# Fitting a nanobody to a helical surface of SufBD

A surface that mixes charged and aromatic side chains poses a chemical problem: a binder must cover its nonpolar patches while replacing the hydrogen bonds that its polar groups make with water. The site examined here, on the SufBD protein of Eisenbergiella massiliensis, was such a surface, formed mostly by helices. All structures and outcomes below were predicted by computer, and none was checked by experiment.

Target sequence, possibly a single domain: MKITEEYIREQIQLLYSKDSNTGYAALKELQDASHEDCMVYTHLNEFFDMLENKNSFVRTRGLVLIAENAIWDEKGIIDRFFDSYLQHITDEKPITARQCIKLLPTIAKHKPELIKRMTETLRSADLSCYKESMQPLVKKDIEEALAQIQE

Starting nanobody: QVQLQESGGGLVQAGGSLRLSCAASGSIFSDNAMGWYRQAPGKEREFVATIYSSGRTFYADSVKGRFTISRDNAKNTVYLQMNSLKPEDTAVYYCAVVAGAGGRKVSGVEYWGQGTQVTVSS

Folding the sequences together gives this model.
Amino acid sequence: MKITEEYIREQIQLLYSKDSNTGYAALKELQDASHEDCMVYTHLNEFFDMLENKNSFVRTRGLVLIAENAIWDEKGIIDRFFDSYLQHITDEKPITARQCIKLLPTIAKHKPELIKRMTETLRSADLSCYKESMQPLVKKDIEEALAQIQE
Amino acid sequence: QVQLQESGGGLVQAGGSLRLSCAASGSIFSDNAMGWYRQAPGKEREFVATIYSSGRTFYADSVKGRFTISRDNAKNTVYLQMNSLKPEDTAVYYCAVVAGAGGRKVSGVEYWGQGTQVTVSS
């Protein structure tokens, strides 16, 4: 079945679903579509708005879709609003922060001009807000992201 | 270049209704969030409503349930249906094209319209 703009809009609306299985399935559909062409990219503004959501799953889905569409961002929207992405390196939910960090190499692959900003933010991240049990995990993710970006 | 033209403003009695329209020029309309903002006398411009290209909408708390934003992509037009108007809704209303992570903030507006006056008398 060919993917249409109507189908993409339907999947985007499902990203806000209270049912986590529905939200995850919609995310997977949109990720796959993002690998094929720029159709999902045209909704990038909405993915940035998802980063303001009180629900951390919605924030995480926004982070994923921003990173997966970096390849299409000739307009430099990600560059303009990159501070909004980077603040989630220390998201209040450590699981969301870990996803934010792990996705940075994907952005770096297509946005070498952003590498300095992302590496400075990663190195200066204050993890003291997280439980002691979570701090080593986030620290490890930061180290792995820095290694992948610097390759 | 995008140009935005608002219409439908005017004088209305409290409890009444108005429908604002905003016609956009150019192709950027379908790819962007569109919004309405307002500025009352002596106040800063504030967010009213936003509609994303997906059709998802957001409203300021002060207008939720009374105002409805909609879009007609074929006509490159966004609308604001305003019901149950109150004197505190008196303001210049601006249509806007919204970019990036500011769809409910003034700082996220990329292009502003010229504004249309709405006056609600008691």
């Amino acid at each position: 079945m060919k993917i249409t703009e109507e189908y993409i809009r339907e999947q985007i609306q499902l990203l806000y679903s209270k049912d986590s299985n529905t939200g995850y399935a919609a995310l997977k559909e949109l990720q796959d579509a993002s690998h094929e062409d720029c159709m999902v990219y045209t909704h990038l503004n909405e993915f940035f708005d998802m980063l303001e959501n009180k629900n951390s799953f919605v924030r995480t889905r926004g982070l994923v879709l921003i990173a997966e569409n970096a390849i299409w961002d000739e307009k430099g929207i990600i560059d303009r609003f990159f501070d909004s992405y980077l603040q989630h390196i220390t998201d209040e939910k450590p699981i969301t922060a870990r996803q934010c960090i792990k996705l940075l190499p994907t952005i770096a692959k297509h946005k070498p001009e952003l590498i300095k900003r992302m590496t400075e933010t990663l190195r200066s991240a204050d993890l003291s807000c997280y439980k002691e049990s979570m701090q080593p995990l986030v620290k490890k993710d930061i180290e792995e992201a820095l290694a992948q970006i610097q390759e | 270049q995008v140009q935005l033209q608002e219409s439908g403003g005017g004088l209305v009695q409290a409890g009444g209704s108005l429908r604002l329209s905003c016609a956009a020029s150019g192709s950027i309309f379908s790819d962007n969030a569109m919004g309405w903002y307002r500025q009352a006398p002596g106040k800063e411009r504030e967010f009213v409503a936003t509609i994303y290209s997906s059709g998802r909408t957001f409203y300021a708390d002060s207008v939720k349930g009374r105002f409805t934003i909609s879009r007609d992509n074929a006509k490159n037009t966004v609308y604001l249906q305003m019901n149950s108007l109150k004197p505190e809704d008196t303001a210049v209303y601006y249509c806007a094209v919204v970019a990036g992570a500011g769809g409910r903030k003034v700082s996220g507006v990329e292009y502003w319209g010229q504004g249309t006056q709405v006056t609600v008398s008691s």

Residues are numbered sequentially along each chain, without an antibody numbering scheme. Each mutant was made from, and compared with, the current lead, meaning the best design up to that point. Initially this was the starting nanobody.

## 1. G100V

G100, in the binder's CDR3 loop, hydrogen-bonded through its backbone to target N45. With valine there, the mutant ranked worse and was discarded. It could not be placed reliably on the target, perhaps because this close backbone approach left little room for a branched side chain.

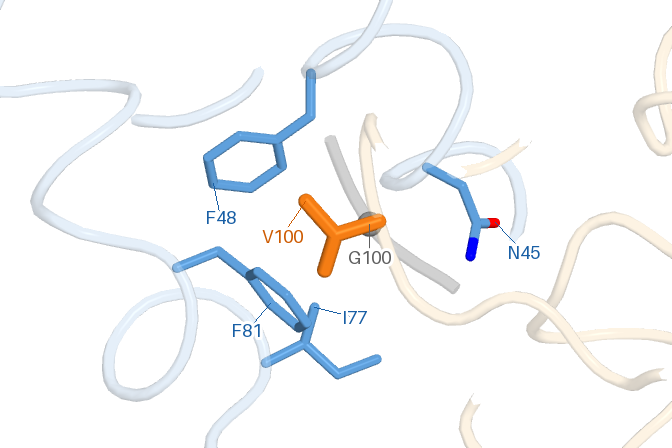
G100V near target N45, F48 and F81, with the old side chain gray, the new one orange and target residues blue. In every panel, a dashed line is a polar contact in that particular model; the text goes by what most predictions agree on, which may be fewer bonds.

## 2. Y52L

In CDR2, Y52 lay against target E46 and D49 and hydrogen-bonded to D49. Substituting leucine was predicted to weaken binding, so tyrosine stayed. No dependable complex emerged, plausibly because leucine offered these carboxylates no polar partner.

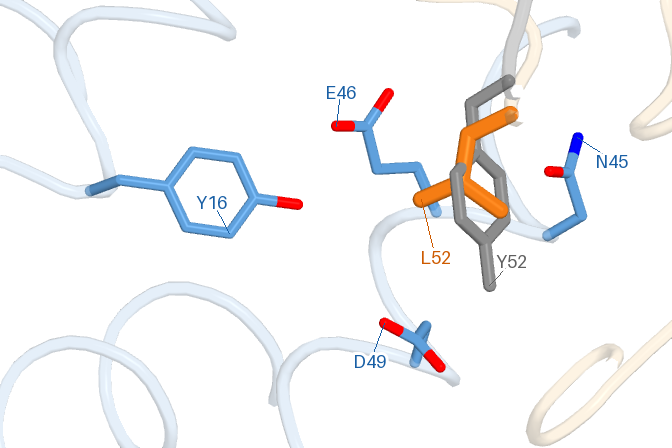
Y52L with target Y16, E46 and D49.

## 3. A99E

A99 in CDR3 only grazed target N45, R80 and F81. Computed binding went down with glutamate, and the mutation was dropped. The binding mode became uncertain; although R80 offered an opposite charge, a carboxylate may have been costly to accommodate beside the F81 ring.

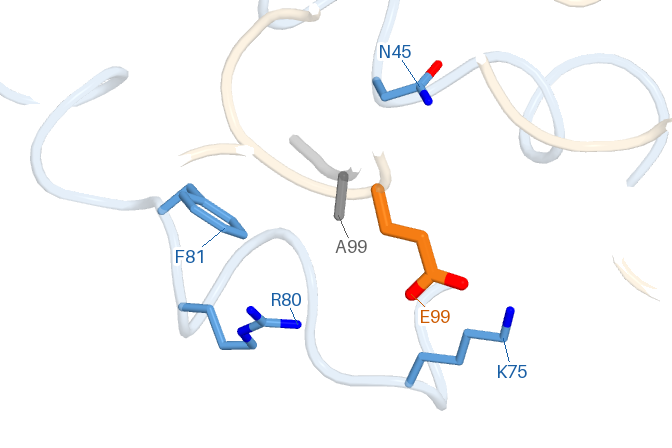
A99E with target N45, R80 and F81.

## 4. A101P

A101, also in CDR3, rested on target F48. The proline mutant ranked better and became the current lead. P101 touched F81 and S84 as well as F48, although binder V98 lost its backbone hydrogen bond to N45. The proline ring probably covered the aromatic patch more fully and may have stiffened the loop.

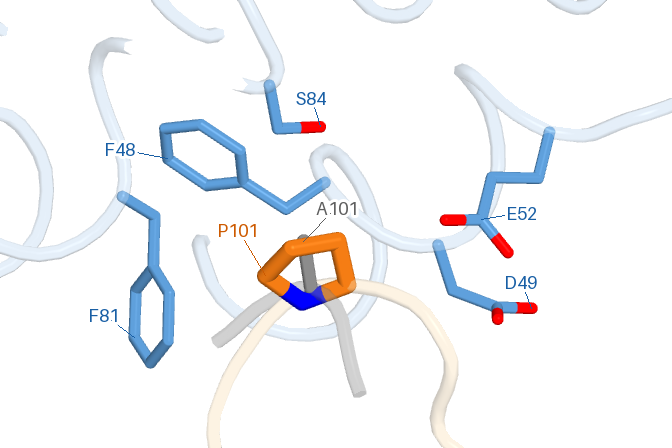
A101P with target F48, F81 and S84.

## 5. P101D

Aspartate then replaced the proline that contacted target F48, F81 and S84. This mutant was expected to be a much weaker binder, and P101 was retained. Its position on the target was unresolved. A charged group probably suited the phenylalanines poorly and may also have been repelled by nearby target D49 and E52.

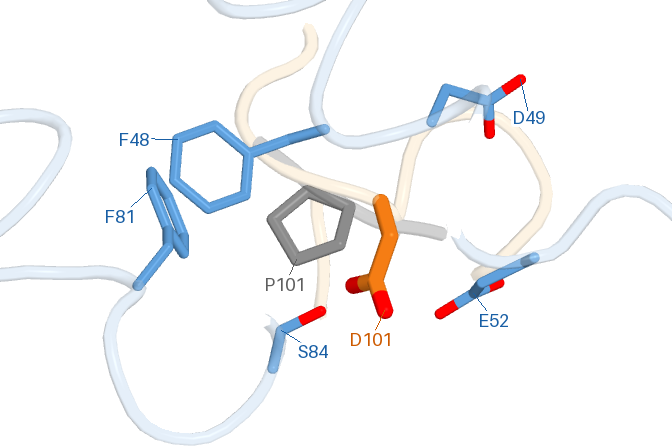
P101D laid onto the earlier design's pose, with target F48, E52 and F81.

## 6. S54D

S54 in CDR2 touched target I12, hydrogen-bonded to E46 and bonded through its backbone to Q13. With aspartate, computed binding fell sharply, leaving the current lead in place. No reliable arrangement was found. A larger side chain may not have fitted where the serine hydroxyl sat, and its charge would have faced E46.

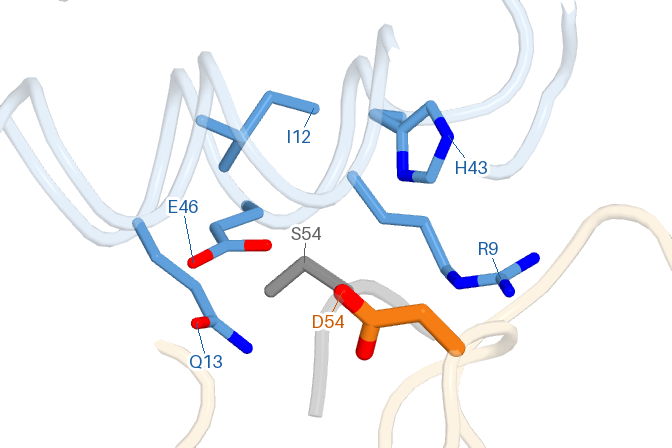
S54D with target I12, Q13 and E46.

## 7. Y52R

Binder Y52, lying against target E46 and D49 and hydrogen-bonded to the latter, was changed to arginine. The mutation was expected to enhance affinity greatly and was carried forward with P101. R52 kept the packing and formed a salt bridge with D49, while neighboring S53 and S54 gained hydrogen bonds to E46. Both the complementary charge and the closer fit of CDR2 may have contributed.

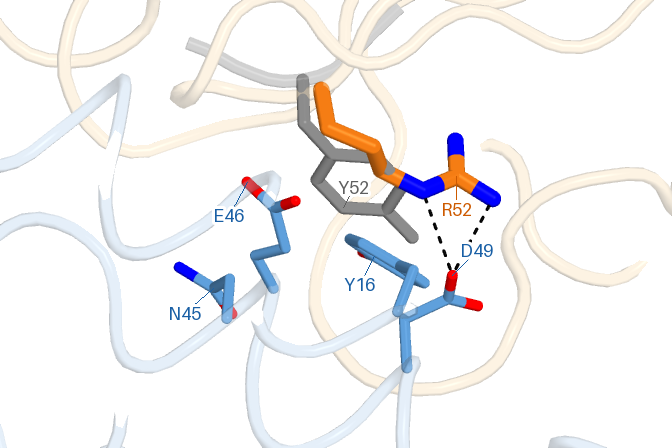
Y52R with target Y16, E46 and D49.

## 8. P101I

In the current lead, P101 contacted target F48, E52, F81 and S84. The isoleucine mutant ranked worse and was set aside. I101 still met both phenylalanines but no longer reached E52 or S84, while binder G102 gained a backbone hydrogen bond to E52. Hydrophobicity alone thus seemed insufficient, and proline's shape or backbone restraint probably mattered.

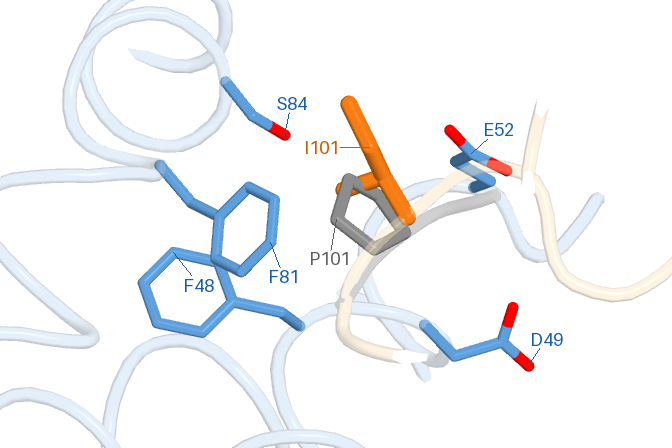
P101I with target F48, E52, F81 and S84.

## 9. S54D

Aspartate was tried again at binder position 54, now alongside R52. Here serine touched target I12, made backbone hydrogen bonds to Q13 and E46, and also bonded to E46 through its side chain. The mutant ranked far worse, so serine remained. Again no trustworthy complex formed, suggesting that the nearby arginine could not offset a poor local fit.

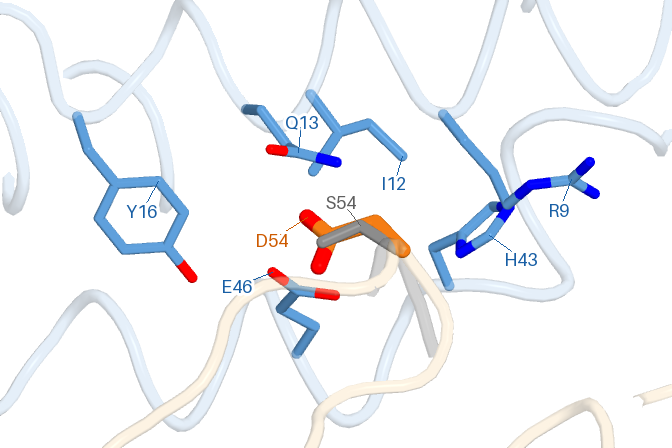
S54D laid onto the earlier design's pose, with target I12, Q13 and E46.

## 10. A99V

Binder A99 by now rested against target F81. Valine left computed binding essentially unchanged and was not adopted. It made the same contact, suggesting that this position tolerated modest nonpolar bulk, unlike the longer, charged glutamate, but gained nothing from it.

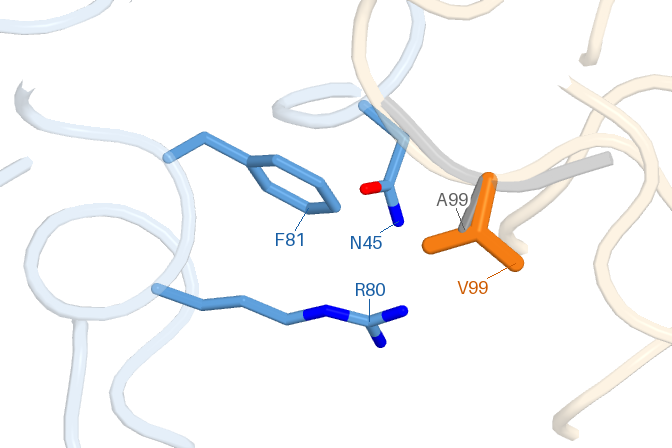
A99V with target N45, R80 and F81.

## 11. R56K

R56 in CDR2 lay against the ring of target Y16. Lysine was predicted to strengthen binding, and this mutant became the current lead. K56 also lay against Y16. Either residue can offer an aromatic ring a hydrocarbon chain and a positive charge, and the contacts did not explain the preference.

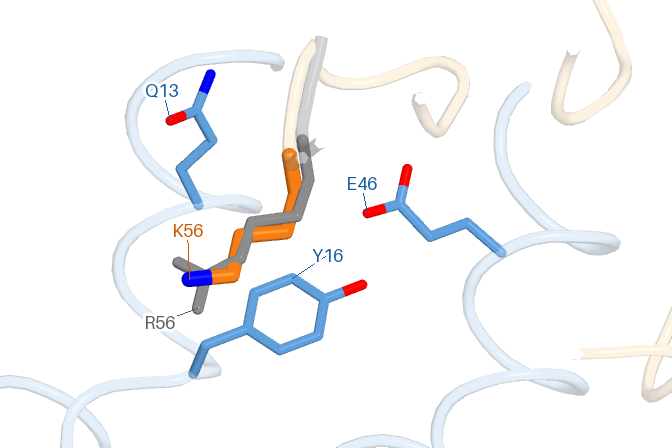
R56K with target Q13, Y16 and E46.

## 12. R52Y

Binder R52, which contacted target E46 and formed a salt bridge with D49, was returned to tyrosine. Computed binding went up, and the reversion joined K56 and P101 in the current lead. Y52 touched both acids and hydrogen-bonded to D49. Binder G102 gained backbone hydrogen bonds to D49 and E52, while S53 lost its backbone bond to E46 and P101 its contact with S84.

This reversed the order seen in mutant 7, with R56K the only difference in background. Positions 52 and 56 may have influenced each other, although variation between predictions could also have contributed.

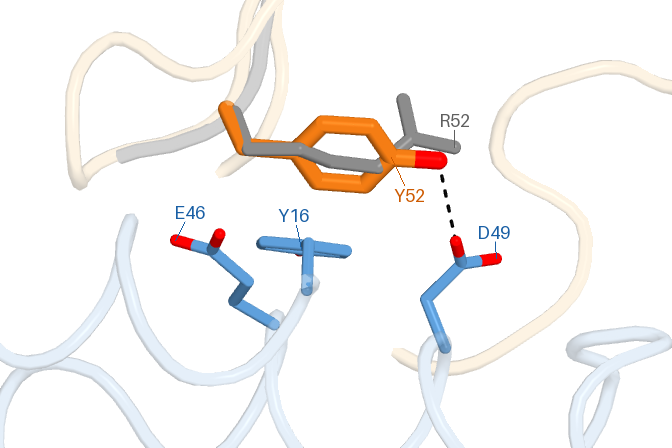
R52Y with target Y16, E46 and D49.

## 13. E110T

E110 in CDR3 formed a salt bridge with target R80. The threonine mutant ranked about the same, and glutamate was kept. T110 made no persistent contact with the target, so the bridge apparently contributed little, as is common for ion pairs that compete with water.

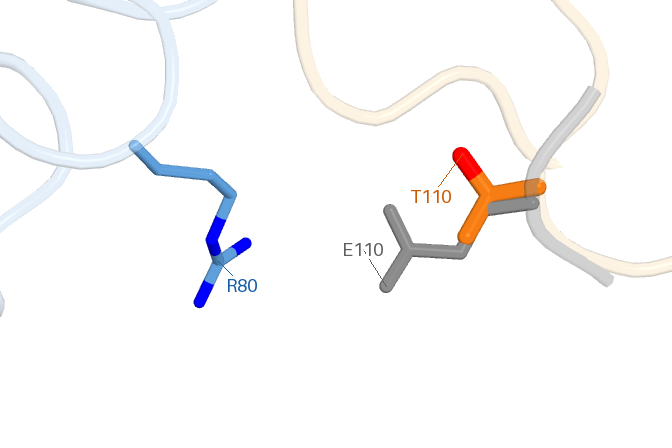
E110T with target R80.

## 14. G100V

Valine was revisited at binder G100, whose backbone still hydrogen-bonded to target N45. This time the mutation was expected to reduce affinity greatly, and it was again rejected. V100 touched N45, F48, D49 and F81, but its own backbone bond disappeared. So did the binder's P101 contact with F48, G102 bond to D49 and K105 salt bridge with E52. The added bulk seemed to have pushed the loop out of position.

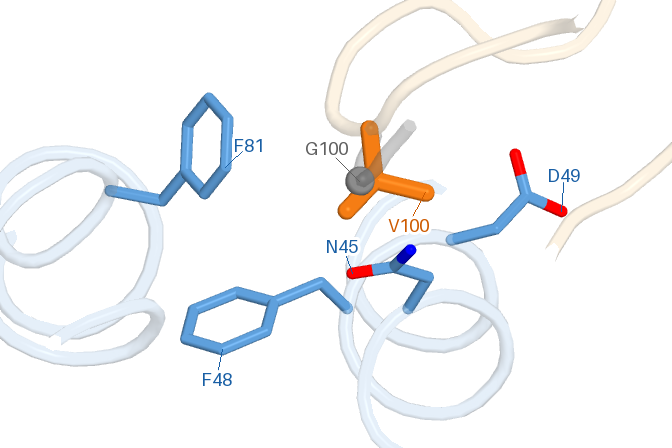
G100V with target N45, F48, D49 and F81.

## 15. S54N

Binder S54, still touching target I12 and hydrogen-bonded to Q13 and E46, was changed to asparagine. Computed binding dropped steeply, and the current lead stood. The mutant had no well-defined position on the target. Because asparagine is neutral and similar in size to aspartate, charge alone was unlikely to explain the results here; serine's small size and hydroxyl geometry probably mattered.

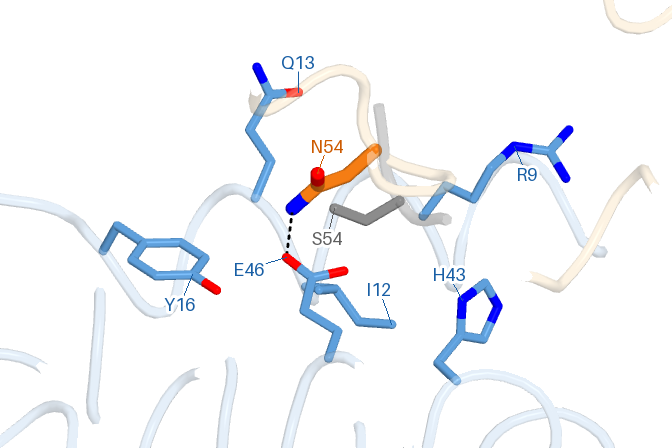
S54N with target I12, Q13 and E46.

## 16. G103Y

G103 in CDR3 made a backbone hydrogen bond to target D49. The tyrosine mutant ranked far worse and was not kept. Yet Y103 preserved that bond, lay against N45, E46 and D49, and hydrogen-bonded to the backbone of N45 and E46, while binder Y52 gained contact with Y16. These contacts did not account for the loss; strain in a loop suited to glycine was one possibility.

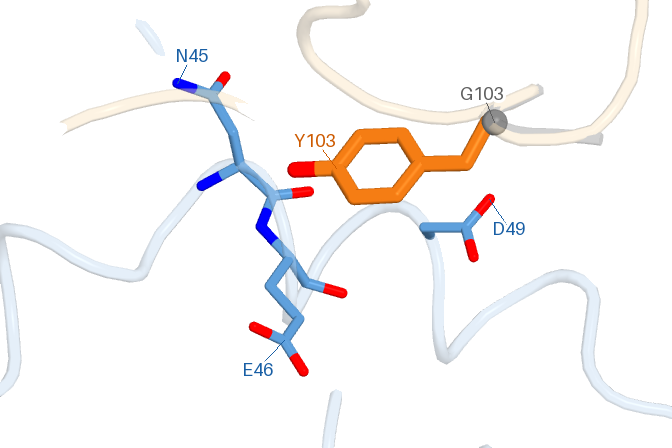
G103Y with target N45, E46 and D49.

## 17. G102R

The backbone of binder G102 hydrogen-bonded to target D49 and E52. Arginine made little difference to predicted binding, so glycine remained. R102 kept the bond to D49 but not to E52, and binder K105 lost its salt bridge with E52. The extra positive charge near these acids may have offset the losses, although it formed no salt bridge itself.

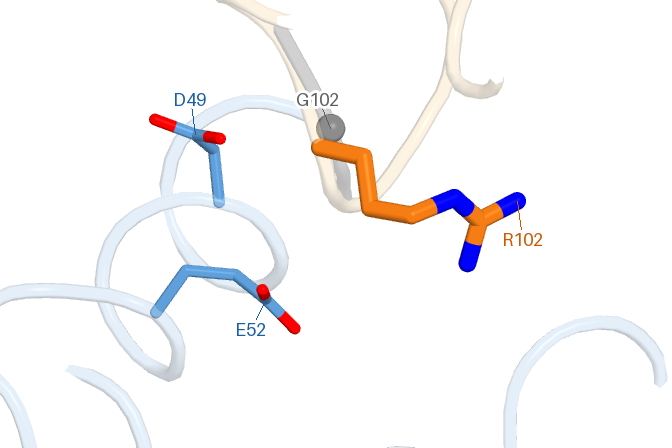
G102R with target D49 and E52.

## 18. Y52I

Isoleucine replaced binder Y52, which contacted target E46 and hydrogen-bonded to D49. The mutant was expected to be a far weaker binder and was discarded. As with leucine, no credible complex emerged, supporting the inference that this position needed a long side chain able to donate a hydrogen bond to D49.

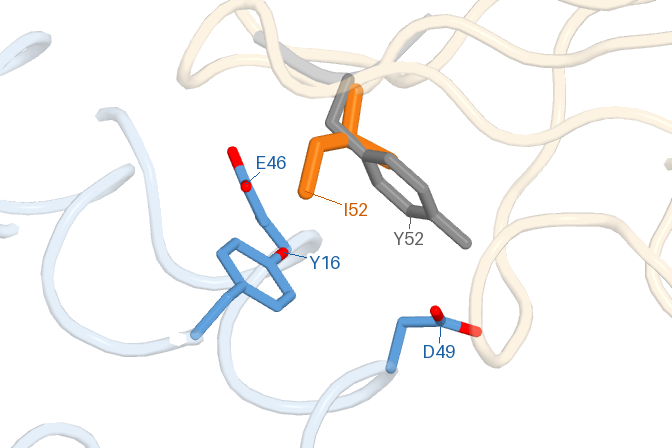
Y52I laid onto the earlier design's pose, with target Y16, E46 and D49.

## The final design and what the target favored

The best design overall was mutant 12, which differed from the start only by R56K and A101P. It ranked far better than the starting nanobody, and its interface was predicted with confidence.

Final sequence: QVQLQESGGGLVQAGGSLRLSCAASGSIFSDNAMGWYRQAPGKEREFVATIYSSGKTFYADSVKGRFTISRDNAKNTVYLQMNSLKPEDTAVYYCAVVAGPGGRKVSGVEYWGQGTQVTVSS

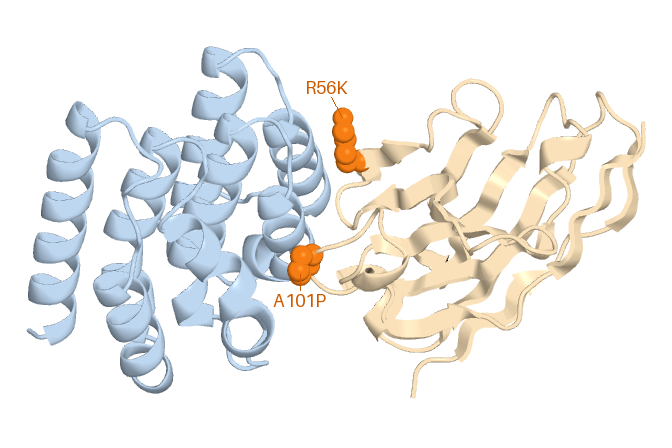
The whole final complex, with the target pale blue, the binder pale orange and the side chains that differ from the start as orange spheres.

The predictions favored a binder that supplied hydrogen-bond donors to the target's acidic stretch of E46, D49 and E52 and covered the aromatic rings beside it. In CDR2, this meant a small serine at position 54 against I12, Q13 and E46, and a long donor at 52 for D49: tyrosine alongside K56, or arginine alongside R56. Lysine was preferred at 56, against Y16. In CDR3, the models favored proline at 101 over F48 and F81, with glycines at 100 and 103 presenting their backbones to N45 and D49.

Binder positions 99, 102 and 110 were more forgiving, accepting valine, arginine and threonine, respectively, without predicted gain. Other binder contacts, including N32 with target N45, S53 with H43 and E46, and R104 with D49, were never probed by mutating those residues. The predictions argued against aliphatic side chains at 52, aspartate or asparagine at 54, acids at 99 or 101, and bulk at 100 or 103, even where that bulk created new contacts.